An arginine on a helix of the target, SWR1-complex protein 7 from Saccharomyces cerevisiae, stood out at this site, ringed by aspartates of the starting antibody Fv. A lysine sat one turn away, near a loop of mixed acidic and hydrophobic residues.

Target: MDCPSNVVLLLLQLVLQRQQTLAHRDKSVDLQTLLKDPVIDNDVLVEFKTHKLVQLYGPQYCRDISLRGLKTMVTDIFANGIPKNAQSSGNDQPVTVVDLANYYYMQRINELQNTELPQLKEALLTRLEHMI

Starting Fv: VH: EVQLVQSGAEVKKPGSSVKVSCKASGGSISGFGISWVRQAPGQGLEWMGVISRLRGTTDYAQKFQGRVTITADESTSTAYMELSSLRSEDTAVYYCARDGGRLTLFDLAYWGQGTLVTVSS VL: NFMLTQPHSVSESPGKTVTISCTRSSGSIDDEDVQWYQQRPGSAPTTVIYRDSERPSGVPDRFSGSIDSSSNSASLTISGLKTEDEADYYCQSSDEEENYAVFGGGTKLTVL

Folding the sequences together gives this model.
């Protein structure tokens, strides 16, 4: 199930924000523990589903996602992980939401710079050629 | 491995209250949900409620709303269930249970040994 | 609120296979995880299946869980039945939006 990288990045940012809020609420729980094993609750679900990026760029699967579906999506993202040379926390540490968010941020930059922008430039040049 | 140790059996009169404790050892209750489940003699399991300080929730089954109070003291890794206005129908074994992780409150992975509460005149 | 309906009892011979059903009365069985608990007489329940089909460490692989969306039900299957499997079995599910759990009525398994 493929969601666009900007939608995945959004999800990871909302999950990160939620863990920060929960750790502030309950000081007996270490934030780093939550970043490795995050809580995915209804607050995250509502924020994700109502977000403009999900409405504009999300496939129907993402727009209609249930809480269970969102948990599965996050679990799959963690299971896929990131390449070891991209981890900020080192090879022996569990992947965190921050590690995943940084990875998807860099992937999104790469897509914009190396695929989407060149494709748009080529499309514009083609339109200009047809005007001549 | 976490173990949940509950307080001892109690004999109570109708109209009184009981408070059962549930202490975690070999692990912590911080960041986990603690549910309370009871079982009347010869009967099935009945979920009573859950507390999660991390999630900011304390939720009770509708049947017990107004009579049950679930609390937790994370500094002592102990949860409590208090049931008020006791009736003979409240005679049961009361269990505490901790969830297994942060995906859900309702995967009841670790169970206490149970506390028999007998309500009789 | 929803209910989970189990047969009151099932029985089968050692070495055979038994299946215990768990039917959800309202809402979809697919929307929430189903757990299965074993309870031997005089003991606290223990988990044999969580998240529909996962086995905790130490639970034999002859215990399996499954979901049937068309009948809105879950099933616990025990193959290679042993006399030590004689116990009460409970299914359990939840509503995570409203934060409550529901147990099935329980099934007494007798191994003849």
């Amino acid at each position: 199930m493929d969601c666009p990288s900007n939608v995945v990045l959004l999800l990871l940012q909302l999950v990160l924000q939620r863990q920060q809020t929960l750790a502030h609420r309950d000081k007996s729980v270490d934030l780093q523990t939550l970043l490795k094993d995050p809580v995915i609750d209804n607050d995250v679900l509502v924020e994700f589903k109502t977000h403009k990026l999900v409405q504009l760029y999300g496939p129907q699967y993402c727009r209609d996602i249930s809480l269970r579906g969102l948990k599965t999506m996050v679990t799959d993202i963690f299971a896929n992980g990131i390449p070891k040379n991209a981890q900020s926390s080192g090879n022996d540490q569990p992947v965190t939401v921050v590690d995943l968010a940084n990875y998807y941020y860099m992937q999104r930059i790469n897509e914009l710079q190396n695929t989407e922008l060149p494709q748009l430039k080529e499309a514009l040049l083609t339109r200009l050629e047809h005007m001549i | 491995e976490v173990q949940l140790v509950q307080s001892g059996a109690e004999v109570k009169k109708p109209g009184s209250s009981v408070k059962v404790s549930c202490k975690a050892s070999g692990g912590s209750i911080s960041g986990f949900g603690i549910s309370w489940v009871r079982q009347a003699p010869g009967q099935g399991l009945e979920w009573m409620g859950v507390i999660s300080r991390l999630r900011g929730t304390t939720d009770y089954a509708q049947k017990f709303q107004g009579r049950v109070t679930i609390t937790a003291d994370e500094s002592t890794s102990t949860a409590y269930m208090e049931l008020s206005s006791l009736r003979s129908e409240d005679t049961a074994v009361y269990y505490c249970a901790r969830d297994g992780g942060r995906l859900t409150l309702f995967d009841l992975a670790y169970w206490g040994q149970g506390t028999l509460v007998t309500v009789s005149s | 609120n929803f209910m989970l309906t189990q047969p009151h009892s099932v029985s089968e011979s050692p070495g055979k296979t038994v299946t215990i059903s768990c039917t959800r009365s309202s809402g979809s069985i697919d929307d929430e995880d189903v757990q299965w608990y074993q309870q031997r007489p005089g003991s606290a329940p223990t988990t044999v299946i969580y998240r529909d089909s996962e086995r905790p460490s130490g639970v034999p692989d002859r215990f399996s869980g499954s979901i049937d969306s068309s009948s809105n039900s879950a099933s616990l299957t025990i193959s290679g039945l042993k006399t030590e499997d004689e116990a009460d079995y409970y299914c359990q599910s939840s509503d995570e939006e409203e934060n409550y759990a529901v147990f099935g009525g329980g099934t007494k398994l007798t191994v003849l």

All structures and binding effects here were computed, not measured, and may be mistaken. HC and LC mark the antibody's heavy and light chains, each numbered sequentially; residues with no chain label belong to the target. The template is the best design so far.

Trial 1 made HC R102→H/LC E97→I in the two CDR3 loops. The arginine had rested on target D37 and V39, and the glutamate had grazed N42. The complex was predicted to be about equally stable, and the template stayed. The histidine added L34 and a hydrogen bond to the D37 backbone, and the isoleucine covered N42 and L67, gains perhaps offset by a lost bond from HC S30 to target S28.

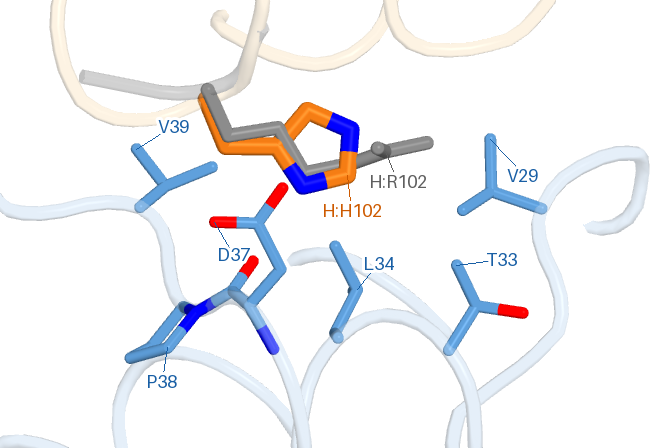
HC R102→H is shown with the old side chain gray, the new one orange and target residues, including L34, D37 and V39, blue. Here and below, any dashes link polar atoms that lie close in one sampled model; the text follows the consensus of the predictions, so the two can differ.

Trial 2 made HC R55→E/LC D31→Q/LC D52→W. HC R55 had a backbone hydrogen bond with target R25, while LC D31 brushed target R68 and LC D52 formed a salt bridge with it. The variant was expected to bind far less tightly than the template. No reliable pose emerged, so the loss of that charge pair was only a possible cause.

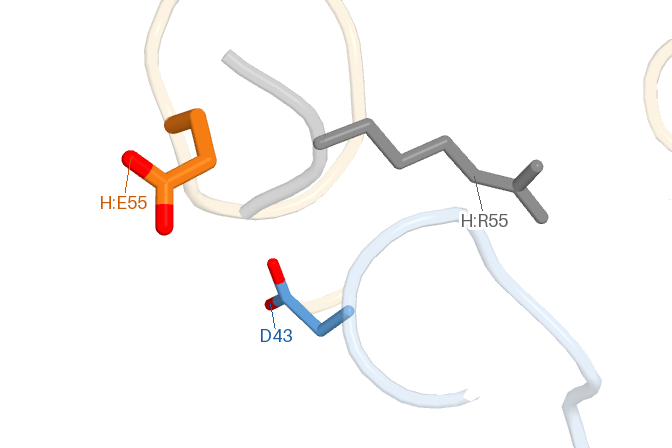
HC R55→E appears near target D43, with the old binder overlaid on the new pose.

Trial 3 made HC S28→T/HC R102→N/HC L103→R. The serine had no lasting contact, the arginine lay against D37 and V39, and the leucine had a backbone hydrogen bond with K71. For predicted binding, the set was strongly detrimental. The antibody could not be placed with confidence; the site may have favored a compact nonpolar residue at HC 103.

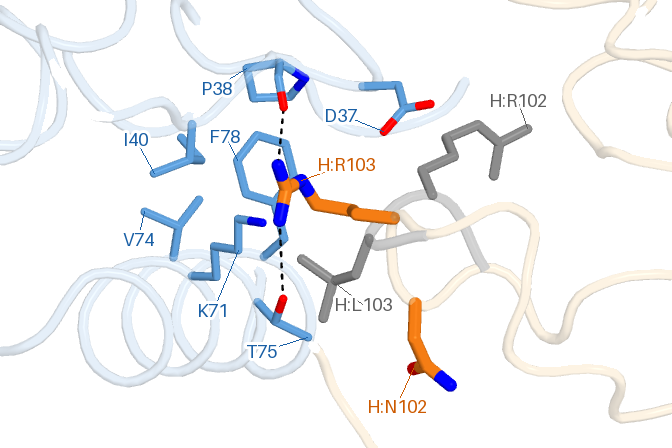
HC L103→R/HC R102→N appears near target D37, I40 and K71, with the old binder overlaid on the new pose.

Trial 4 made HC R53→K/HC R102→H/LC E97→I, adding a CDR-H2 change to the first trial's pair. HC R53 had only skimmed target R25 and D26. The modelled complex was more stable, and this became the template. The lysine skimmed the same residues, the histidine grazed D37, the isoleucine covered N42 and L67, and HC R55 reached target V39. Comparison with trial 1 pointed to the lysine in this background, although its contacts did not explain the gain.

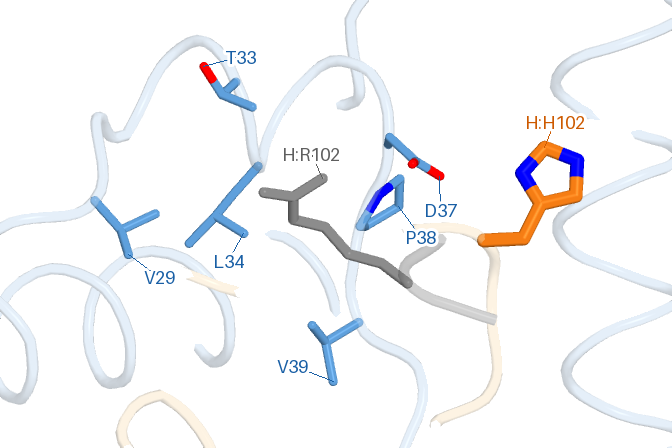
HC R102→H is drawn beside target L34, D37 and V39.

Trial 5 made HC S30→W/HC L54→Y/LC I29→D. The serine had hydrogen-bonded to S28, the leucine had nestled among L22, V29 and L34, and the isoleucine had grazed R68. The variant was predicted to bind much more weakly than the template. It gave no dependable pose, possibly because aromatic rings crowded places that had suited smaller side chains.

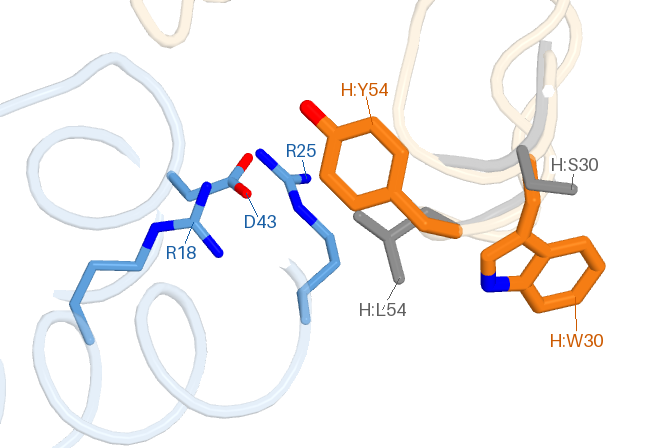
HC L54→Y/HC S30→W appears with target R18, R25 and D43, with the old binder overlaid on the new pose.

Trial 6 made HC T104→N/LC D33→W. The threonine had lightly touched K71, and the CDR-L1 aspartate had formed a salt bridge with R68. For computed binding, the pair was slightly beneficial, and both changes entered the template. The asparagine still only brushed K71, while the tryptophan lay against R68 and K71. An indole can pack along long cationic side chains, which may have compensated for the salt bridge.

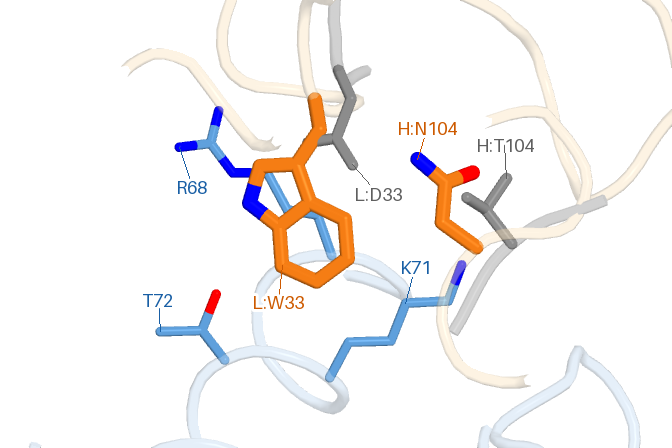
LC D33→W/HC T104→N is shown with target R68, K71 and T72.

Trial 7 made HC L108→F/LC E54→K, in CDR-H3 and CDR-L2, where neither residue had touched the target consistently. Predicted stability was about the same, and the template was kept. HC L103 gained contact with target I40, but the new side chains had no steady partner, which probably limited their effect.

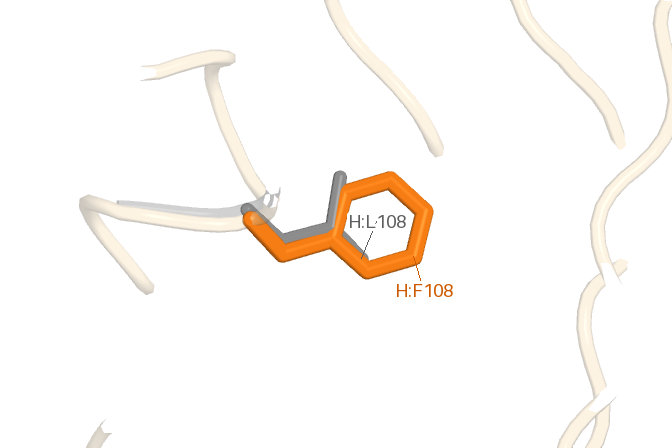
HC L108→F is shown with no target residue close enough to draw.

Trial 8 made HC G100→L/HC L108→F, both at CDR-H3 positions without steady target contact. The variant was expected to bind about as tightly as the template and was set aside. Neither replacement engaged the target. Small packing gains at S28 and I40 may have balanced a lost backbone hydrogen bond between LC D30 and target R68.

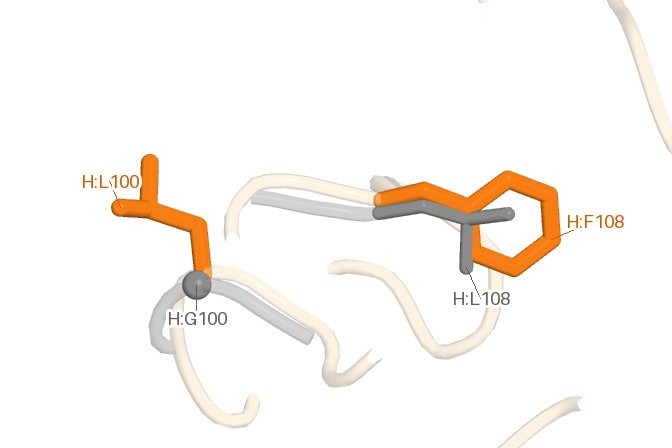
HC G100→L/HC L108→F is shown with no target residue in drawing range.

Trial 9 made HC K53→R/HC H102→N/LC W33→D. The lysine had grazed D26, the histidine had covered L34, D37 and V39, and the tryptophan had lain on R68 and K71. The set was detrimental to predicted binding. The aspartate regained its R68 salt bridge, but the asparagine missed L34, and HC L103 stopped packing against target K71. Reduced nonpolar contact may have mattered, as may undoing the lysine from trial 4.

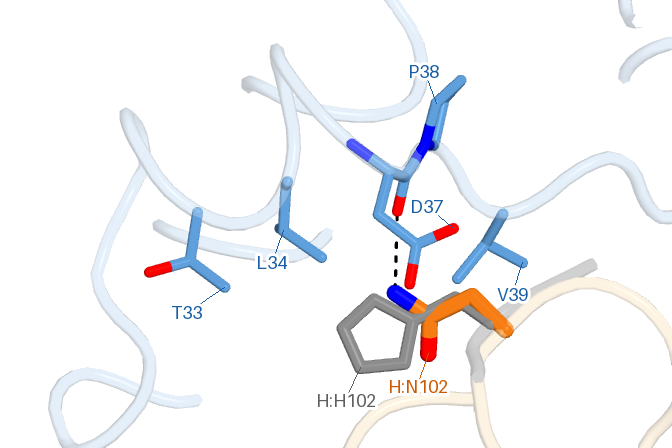
HC H102→N is drawn beside target L34, D37 and V39.

Trial 10 made HC H102→R/LC W33→D/LC E96→D, replacing the same histidine and tryptophan along with a CDR-L3 glutamate paired with K71. The modelled complex was about equally stable, so the template stood. The new residues formed salt bridges with D37, R68 and K71 respectively, and the arginine retained L34 and V39. Charge pairing apparently could stand in for aromatic packing here.

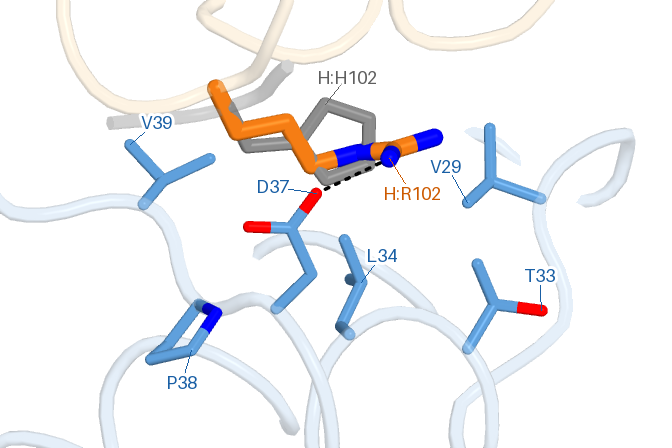
HC H102→R is shown against target L34, D37 and V39.

Trial 11 made HC H102→R/HC N104→D/LC W33→D, repeating two of those changes and replacing the asparagine that brushed K71. The variant was predicted to bind about as tightly as the template and was not adopted. Salt bridges to D37 and R68 formed again. HC D104 merely grazed target K71, suggesting that a nearby opposite charge offered little without close pairing.

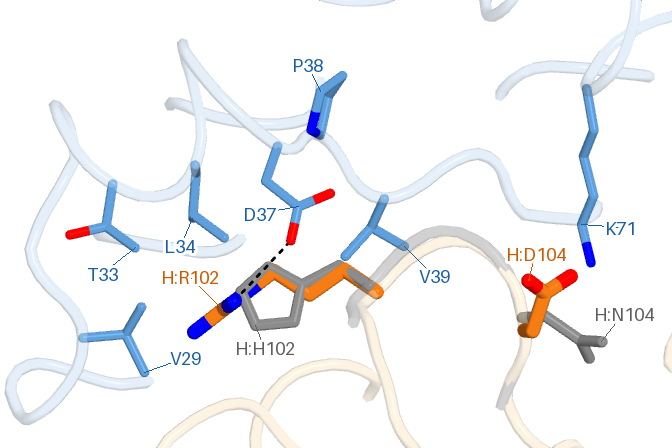
HC H102→R/HC N104→D is drawn with target L34, D37, V39 and K71.

Trial 12 made HC D99→P/HC L108→F/LC E54→K. None of the old residues had held a steady target contact. The set was beneficial to computed binding and became the template. The replacements made no steady contact either, but HC S30 and HC E74 settled against target S28, and HC L54 gained a backbone hydrogen bond with target R25. CDR-H3 lost its V39 packing and its backbone bond with K71. Only the proline distinguished this from trial 7, so it may have helped in this background by restricting the loop's shape.

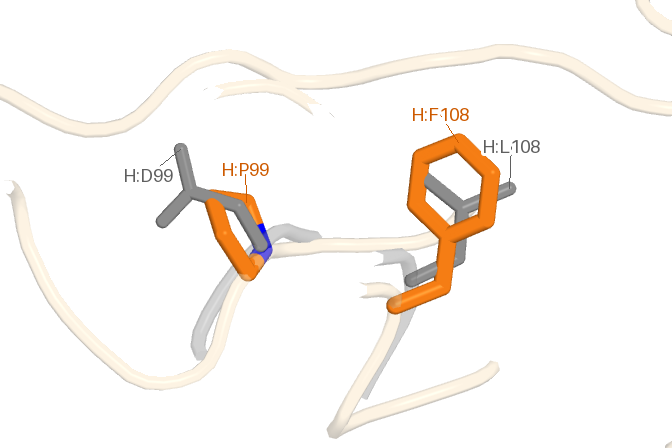
HC D99→P/HC L108→F is shown with no target residue near enough to include.

Trial 13 made LC E32→Y/LC W33→T/LC R51→Y. The glutamate had skimmed L67, R68 and K71, the tryptophan had covered R68, K71 and T72, and the arginine had grazed T75. Predicted stability hardly moved, and the template stayed. The threonine kept only R68, and LC Y51 made glancing contacts. Backbone hydrogen bonds from LC Y32 to target R68 and from HC L103 to target K71 may have made up the difference.

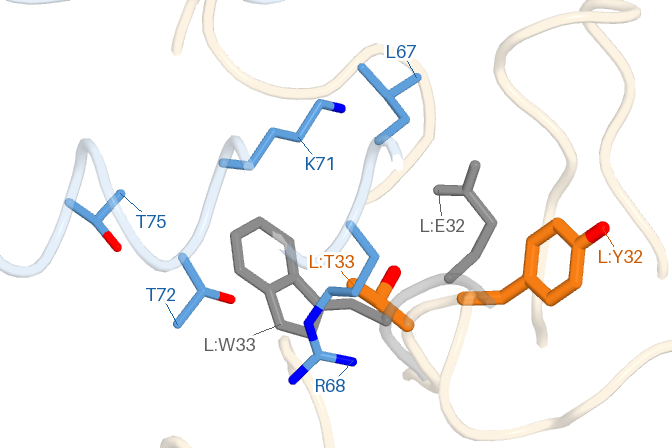
LC W33→T/LC E32→Y is drawn beside target L67, R68, K71 and T72.

Trial 14 made HC S30→Q/HC L103→W/LC W33→Q. The serine had rested on S28, the leucine on I40 and K71, and the tryptophan on R68, K71 and T72. The variant was expected to bind far less tightly than the template. HC W103 traded the leucine's partners for target D37, P38, V74, T75 and F78. HC Q30 bonded to the target S28 backbone, and LC Q33 kept only R68. Losing the packing on I40 and K71 may have outweighed the new contacts.

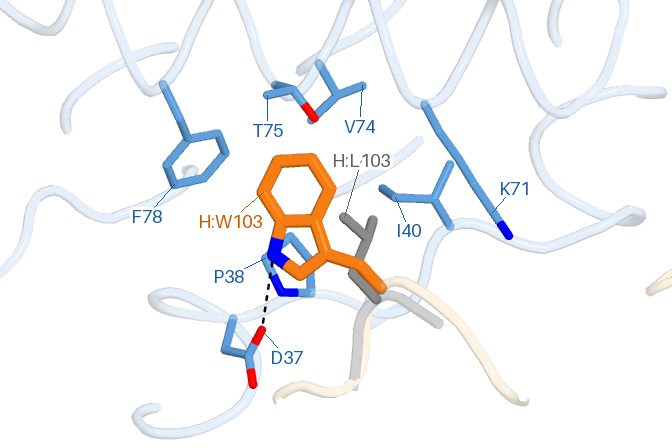
HC L103→W is shown among target D37, P38, I40, K71, V74, T75 and F78.

Trial 15 made HC H102→N/HC L103→R/LC W33→D. The histidine had touched L34 and D37, the leucine I40 and K71, and the tryptophan R68, K71 and T72. For predicted binding, the set was detrimental. The asparagine hydrogen-bonded to D37, the arginine to T75 and the K71 backbone, and the aspartate paired with R68. These positions no longer covered L34 or I40, and polar bonds, which compete with water, perhaps could not repay that loss.

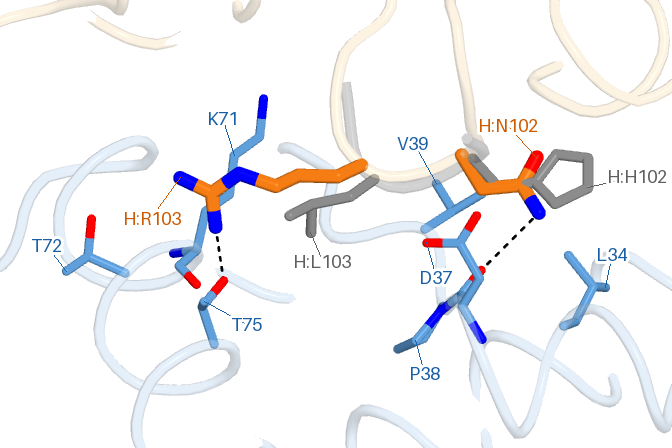
HC H102→N/HC L103→R is drawn with target L34, D37, V39, K71 and T75.

Trial 16 made HC G31→Y/HC L54→Y/HC L103→Q. The glycine had grazed D26 and V29, HC L54 had sat among target L22, V29 and L34, and HC L103 had spanned target I40 and K71. The modelled complex was far less stable. HC Y31 reached target V29, D30 and T33, while HC Y54 left the hydrophobic cluster for target V39. The glutamine kept I40 and gained hydrogen bonds, but lost packing on K71. Vacating the cluster was a plausible cause, though not an isolated one.

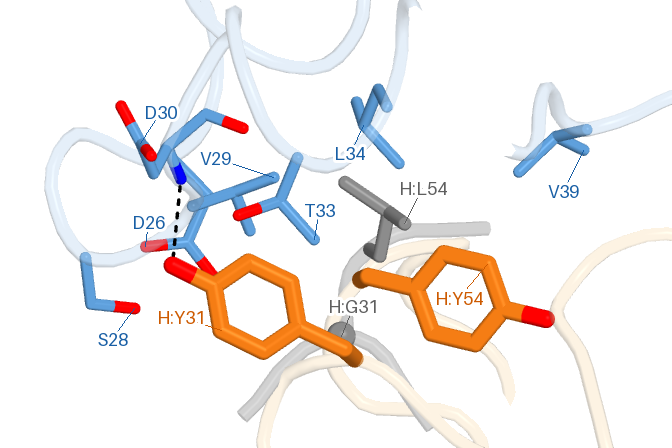
HC L54→Y/HC G31→Y is shown with target V29, D30, T33, L34 and V39.

The best design overall came from trial 12 and was predicted to bind far better than the start, with a confidently modelled interface. It carried HC R53→K/HC D99→P/HC R102→H/HC T104→N/HC L108→F and LC D33→W/LC E54→K/LC E97→I.

Final Fv: VH: EVQLVQSGAEVKKPGSSVKVSCKASGGSISGFGISWVRQAPGQGLEWMGVISKLRGTTDYAQKFQGRVTITADESTSTAYMELSSLRSEDTAVYYCARPGGHLNLFDFAYWGQGTLVTVSS VL: NFMLTQPHSVSESPGKTVTISCTRSSGSIDDEWVQWYQQRPGSAPTTVIYRDSKRPSGVPDRFSGSIDSSSNSASLTISGLKTEDEADYYCQSSDEIENYAVFGGGTKLTVL

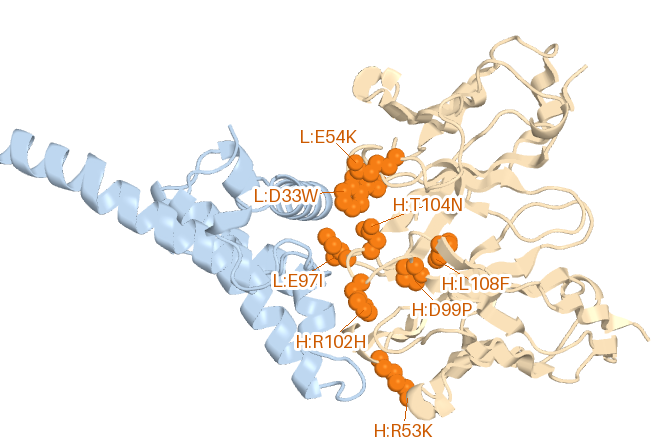
The whole final complex is shown with the target pale blue, the binder pale orange and the side chains that differ from the start as orange spheres.

The predictions favored leucine at HC 54, against target L22, V29 and L34, and at HC 103, across target I40 and K71. Histidine or arginine at HC 102 suited target L34 and D37, and a small serine at HC 30 suited target S28. Acidic residues at LC 52 and LC 96 paired with target R68 and K71, while LC 33 accepted tryptophan or, alongside other changes, aspartate or threonine. HC K53 and HC P99 were favored in their backgrounds despite little direct contact.

The predictions went against variants with tyrosine at HC 54, larger residues at HC 30, asparagine at HC 102, polar or bulky residues at HC 103, or HC R55→E together with LC D52→W. Each came with other changes, so individual blame remained uncertain. Overall, they favored preserving the snug hydrophobic contacts over trading them for more hydrogen bonds or a larger ring.